A phenylalanine in a loop near the end of the target sequence sits among side chains from both a helix and the strands of an 80-residue minibinder. The target is an SMI1/KNR4 family protein from Bacillales.

Target sequence: MSWSNYERALILLEQNKEECDFVGERSELLIDKAEKELGIKFSKMYRHFLNSFGAGNFGSQEIYGVLQDDFENSSVPDAIWYTLTERKETGLPDKFLII

Starting binder: QDLEELAEELSERFPDRGRIISLEEPVPEVLRDALARYRRSRFSFEQQVDITAALVGVPRENVLVLILPDGRPRFIVLFD

That phenylalanine is target F96. All structures and binding effects here are computed predictions, not measurements. Each design makes substitutions in the incumbent, the best binder so far.

## Design 1

Binder S41 grazes target S60, and binder L78 rests on target K95 and F96. If I introduce S41->I/L78->K in these loops, does binding go down?

Prediction: No, it holds steady. Isoleucine reaches target F58 and G59, while lysine keeps leucine's partners, probably through its hydrocarbon stem. The start remains the incumbent.

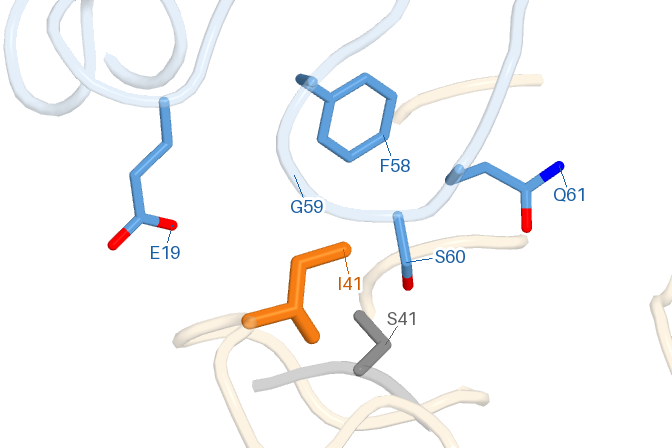
S41->I, with the old side chain gray, the new one orange, and target E19 and F58 through Q61 blue. Dashes in these pictures mark polar contacts in a single prediction; some don't hold up in repeat predictions, and the text doesn't count them.

## Design 2

Binder V56, in helix 3, touches target S43, Y46 and I99; binder V77, in strand 3, touches target L97 and I99. Is V56->D/V77->W a poorer binder than the incumbent?

Prediction: Yes, far poorer. Backbone hydrogen bonds survive, but aspartate loses target Y46 and tryptophan loses I99. Either charge or bulk may be unwelcome on this nonpolar patch.

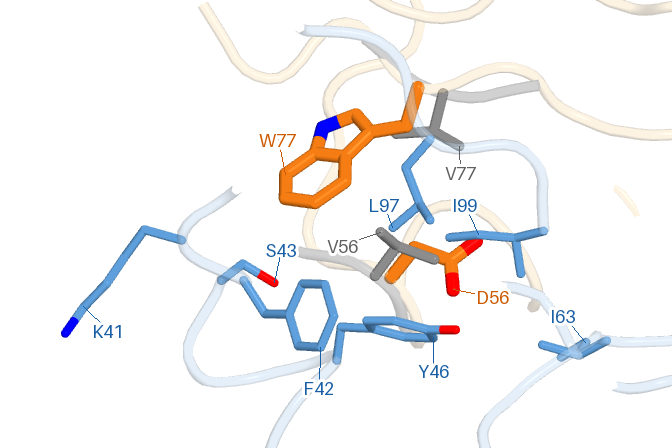
V56->D/V77->W near target S43, Y46, L97 and I99.

## Design 3

Binder D2, in the opening loop, has no lasting target contact. Should I expect D2->S to leave binding intact, or change it?

Prediction: Leave it intact. Serine finds no partner either, so the charge seems dispensable.

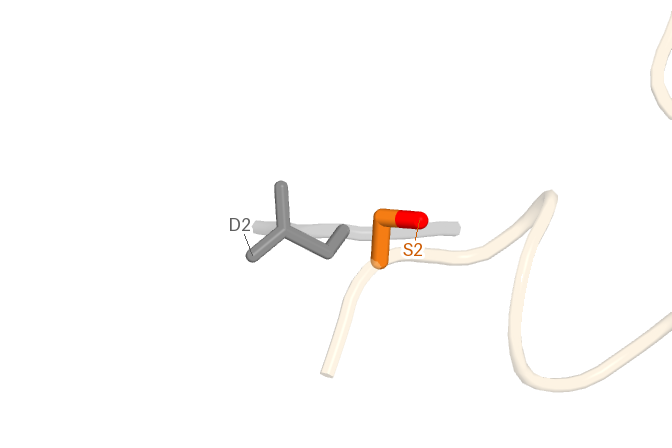
D2->S, with no target residue close enough to draw.

## Design 4

Binder R32, in helix 2, has no steady partner, while L78 meets target K95 and F96. Does R32->E/L78->R lower binding?

Prediction: No, it holds steady. Arginine keeps both contacts, as lysine does, suggesting that a long stem can replace leucine here.

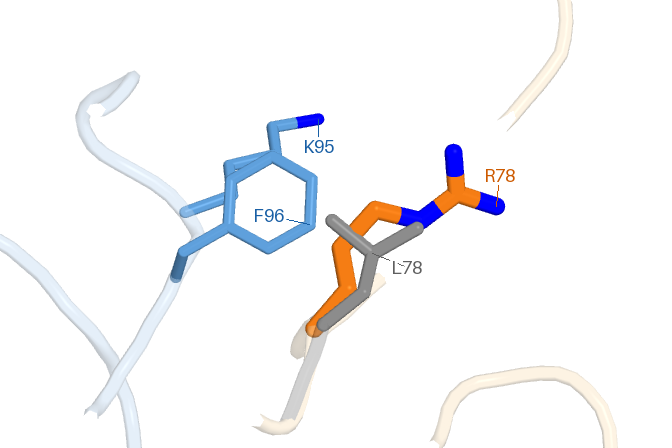
L78->R beside target K95 and F96.

## Design 5

Binder L55, in helix 3, nestles among target Y6, A9, L13, F49 and I63; binder S41 brushes target S60. Is S41->Y/L55->M a poorer binder?

Prediction: No, an equivalent one. Tyrosine leans on target S60. Methionine, flexible and nonpolar, fills the same pocket and adds target L10, but loses the backbone hydrogen bond to Y46.

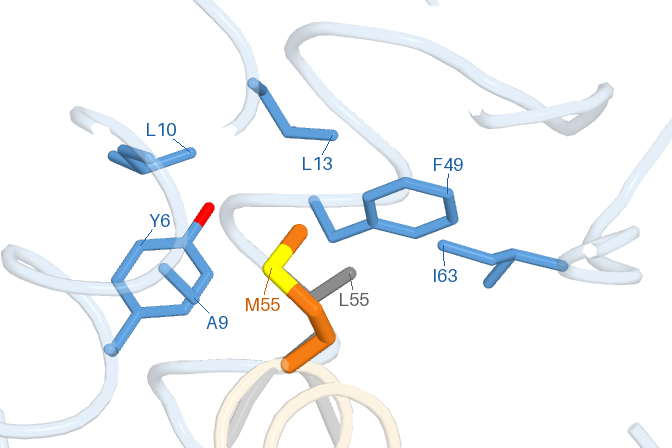
L55->M among target Y6, L10, L13, F49 and I63.

## Design 6

Binder I76, in strand 3, lies against target F96 and I98. Should I expect I76->Y to change binding?

Prediction: No, it stays intact. Tyrosine keeps target I98 and exchanges F96 for L92, apparently an even hydrophobic trade.

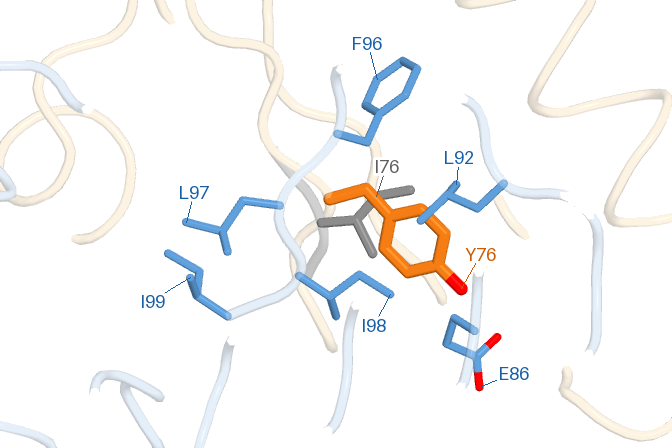
I76->Y with target L92, F96 and I98.

## Design 7

Binder loop residue G57 skims target M1, S43 and M45, and binder F75 pairs its backbone with target I99. If I introduce G57->S/F75->V, does binding drop?

Prediction: No, it holds. Serine settles against target M45, and valine, well suited to strands, preserves the backbone pairing.

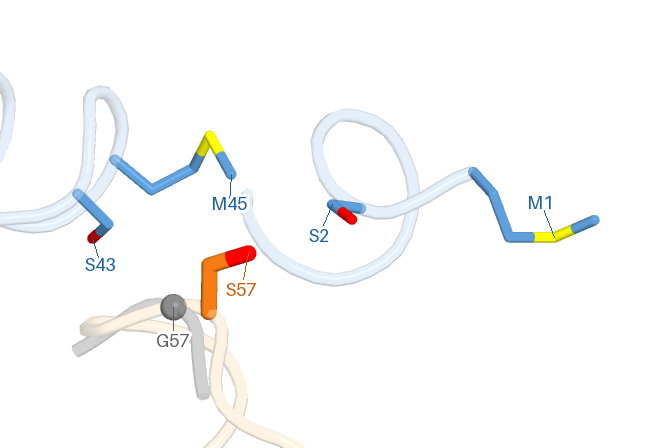
G57->S near target M1, S43 and M45.

## Design 8

Binder I51, in helix 3, presses on target L12 and F58, while G57 lies near target M1, S43 and M45. Is I51->F/G57->Y a poorer binder?

Prediction: Yes, far poorer. The variant cannot be placed reliably on the target, so its contacts are unknown. One or both rings may be too large.

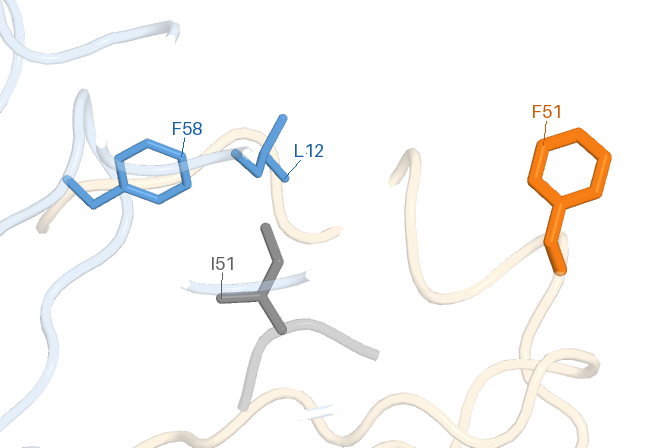
I51->F laid onto the incumbent's pose, beside target L12 and F58.

## Design 9

Binder L6, in helix 1, touches target P93 and F96; binder R40, in helix 2, hydrogen-bonds through its backbone to target S60. Does L6->M/R40->W leave binding intact, or change it?

Prediction: It leaves it intact. Methionine keeps leucine's partners, and tryptophan's contact with target S60 may offset the lost hydrogen bond.

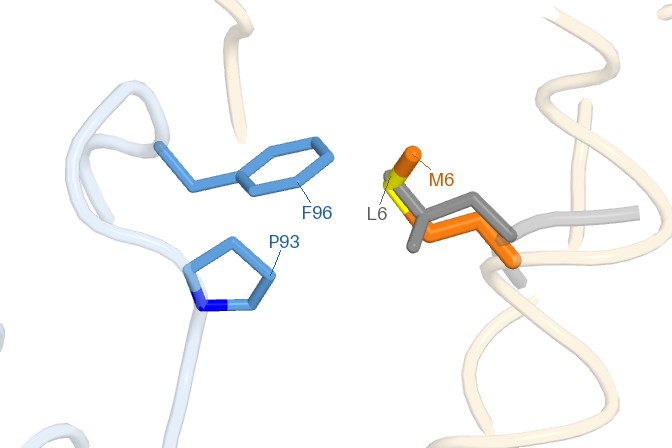
L6->M against target P93 and F96.

## Design 10

Binder L55 fills its pocket. Binder R74, in strand 3, forms a salt bridge with target E62 and contacts Y64, I98 and I99. Does L55->S/R74->D reduce binding?

Prediction: Yes, it drops sharply. Serine retains only the backbone bond to target Y46, and aspartate merely grazes target Y82. An emptied pocket and repulsion from target E62 could both contribute.

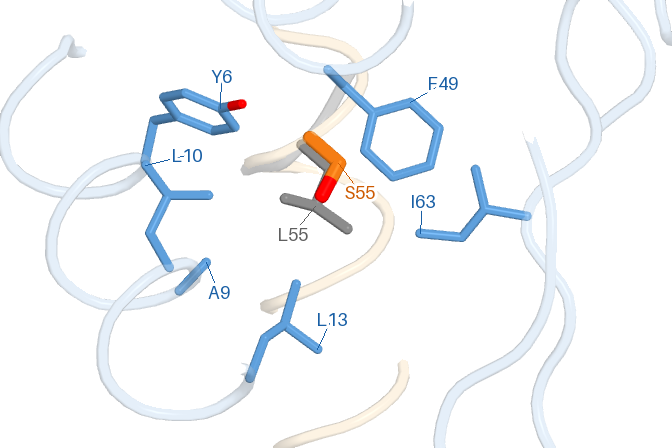
L55->S amid target Y6, A9, L13, F49 and I63.

## Design 11

Binder loop residue R17 forms salt bridges with target E86 and E89; binder Q48, in helix 3, touches target Q61. Is R17->N/Q48->R a poorer binder?

Prediction: No, an equivalent one. The salt bridges vanish, but the new arginine meets target F58 and hydrogen-bonds to Q61, possibly compensating.

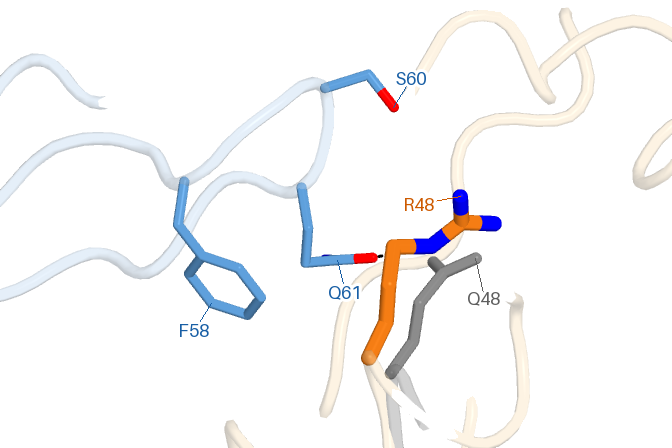
Q48->R near target F58, S60 and Q61.

## Design 12

Binder A54 touches target N5, next to the pocket holding binder L55. Should I expect A54->F/L55->V to alter binding?

Prediction: No, it stays intact. Valine keeps target F49 and I63 but loses Y6, A9 and L13. Phenylalanine now covers target A9, perhaps making up the difference.

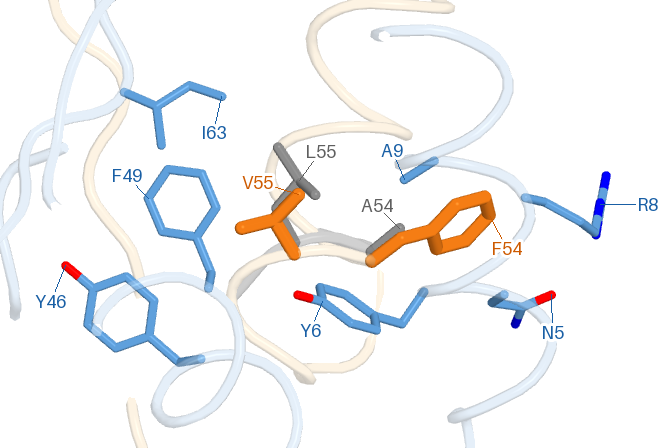
A54->F/L55->V with target N5, A9, F49 and I63.

## Design 13

Binder P73, in strand 3, makes no stable target contact. If I introduce P73->V, does binding go down?

Prediction: No, it goes up, and this becomes the incumbent. Valine only brushes target Q61, which explains little. Unlike proline, it has a backbone NH and favors extended structure, so it may steady the strand that pairs with the target.

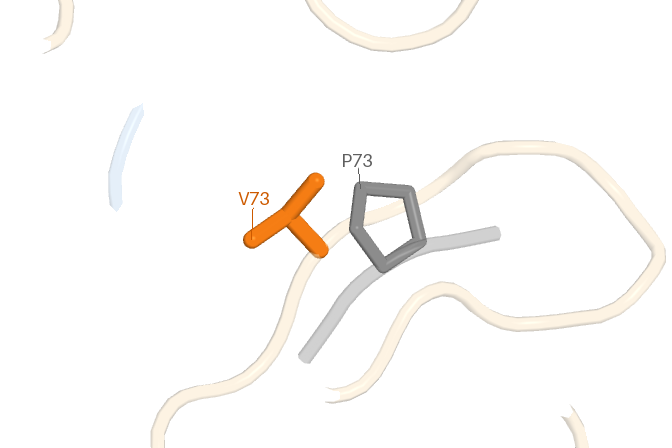
P73->V, with no target residue near enough to show.

## Design 14

Binder loop residue F14 rests on target T90, while Q48 now touches target F58 and hydrogen-bonds to S60 and Q61. Is F14->M/Q48->T a poorer binder?

Prediction: No, a better one, and both substitutions carry forward. Methionine keeps target T90, threonine sits against target F58 and Q61, and binder R13 gains a hydrogen bond to target G91. A closer fit is plausible, though neither substitution is tested alone.

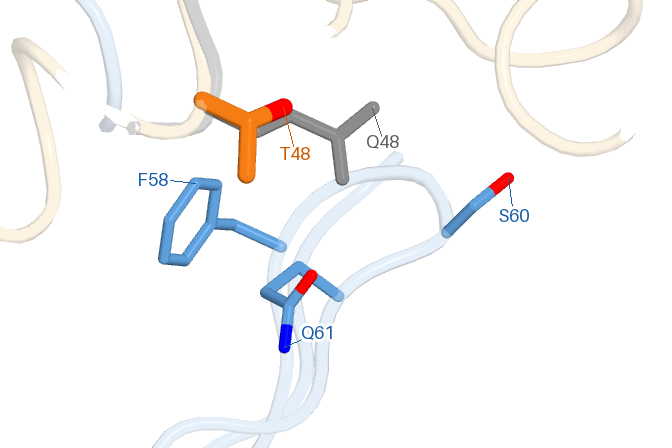
Q48->T beside target F58, S60 and Q61.

## Design 15

Binder L55 occupies its pocket, and L64, in strand 2, just reaches target F96. Should I expect L55->M/L64->W to leave binding intact, or change it?

Prediction: Change it, for the worse. Methionine trades target A9 for L10, tryptophan lies on target F96, and binder V77 loses its packing against target L97. Since methionine is tolerated in design 5, tryptophan's bulk is the likelier cause, though unproven.

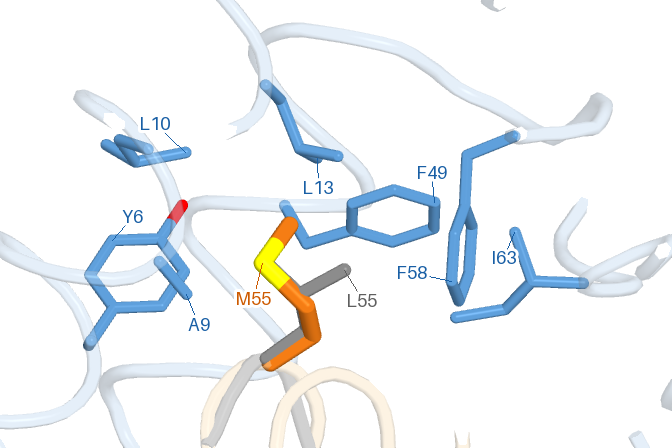
L55->M among target Y6, A9, L10, F49 and I63.

## Design 16

Binder L55 holds the pocket, while R74 engages target E62, Y64, Y82 and I99. Does L55->V/R74->S weaken binding?

Prediction: Yes, it drops. Valine loses target A9 and L13, and serine only skims target Q61 and Y82. The missing salt bridge may matter, but valine also lacks the neighboring phenylalanine of design 12.

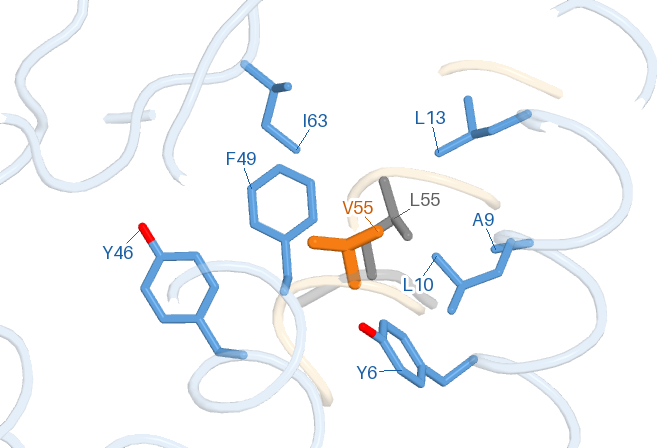
L55->V with target Y6, Y46, F49 and I63.

## Design 17

Binder R37, in helix 2, grazes target S60; binder F75 now touches target Q61 besides pairing with I99. Is R37->K/F75->S a poorer binder?

Prediction: Yes, a poorer one. Lysine meets target S60, while serine keeps target I99 but loses Q61. Serine may support the strand less well than phenylalanine or valine, although lysine could share the blame.

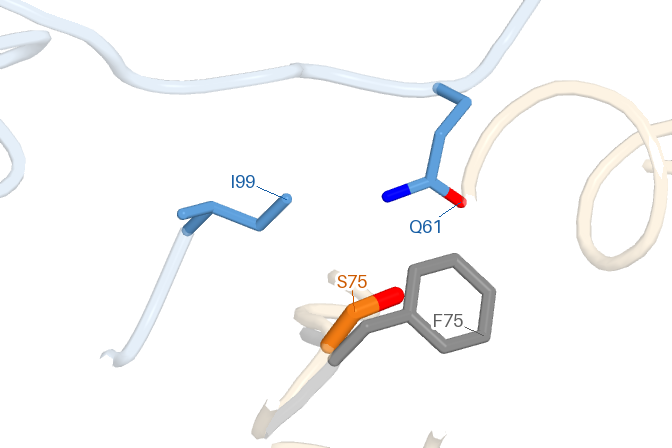
F75->S near target Q61 and I99.

## Design 18

Binder L3 and E4, in helix 1, have no steady target partners in the incumbent. Should I expect L3->M/E4->A to leave binding intact, or change it?

Prediction: Change it, for the better, making a new incumbent. Neither new residue engages the target, so contacts do not explain the gain.

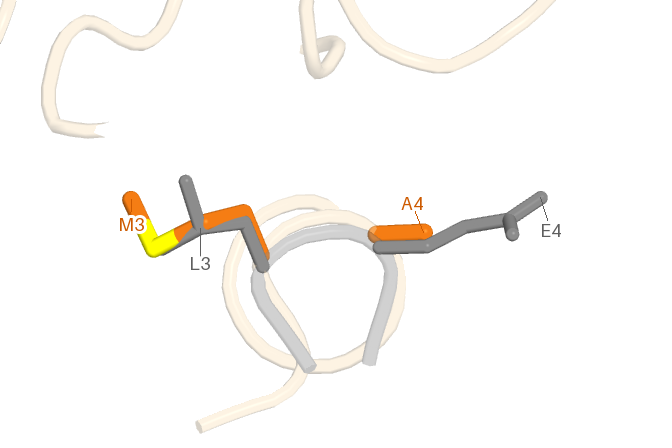
L3->M/E4->A, with no target residue within drawing range.

## Design 19

Binder loop residue E25 has no regular target contact, while R72, in strand 3, forms a salt bridge with target E62. If I introduce E25->S/R72->K, does binding go down?

Prediction: No, it holds steady, and the incumbent stays. Neither new residue holds on to the target, suggesting that this salt bridge is dispensable.

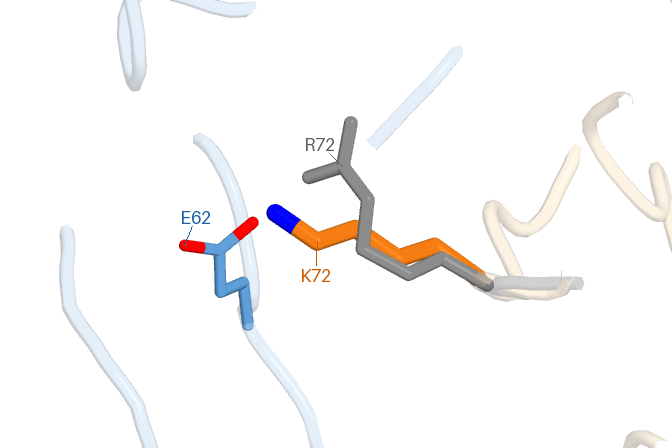
R72->K near target E62.

## What the target wants

Design 18 is the best overall. It carries L3->M/E4->A/F14->M/Q48->T/P73->V and is predicted to bind far better than the start, with a confidently modelled interface.

Final binder: QDMAELAEELSERMPDRGRIISLEEPVPEVLRDALARYRRSRFSFEQTVDITAALVGVPRENVLVLILPDGRVRFIVLFD

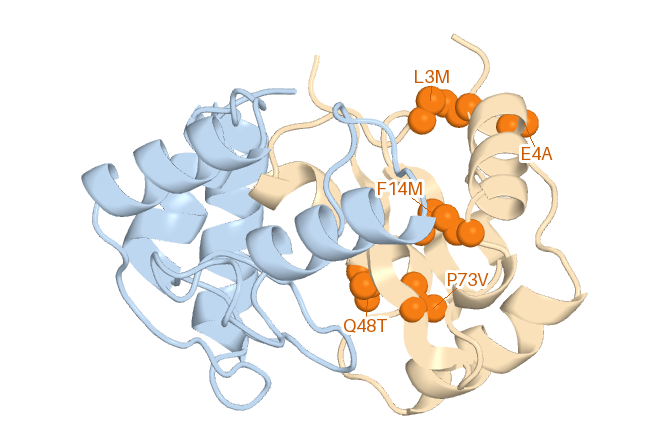
The final complex, with the target pale blue, the binder pale orange and the substituted side chains as orange spheres.

On binder helix 3, the predictions favor medium-sized nonpolar side chains: I51 against target L12 and F58, L55 in the pocket around target F49, and V56 against target Y46 and I99. They also favor threonine at binder position 48 together with methionine at 14.

Binder strand 3 pairs with target L97 and I99. Here the predictions favor valine over proline at 73, arginine at 74 facing target E62, and hydrophobic residues at 75 through 77. Binder position 78, beside target F96, accepts leucine, lysine or arginine.

The warnings all come from paired substitutions, so each is tentative. In the binder, the predictions favor avoiding aspartate at 56 or 74, serine at 55, 74 or 75, and large rings at 51, 57, 64 or 77.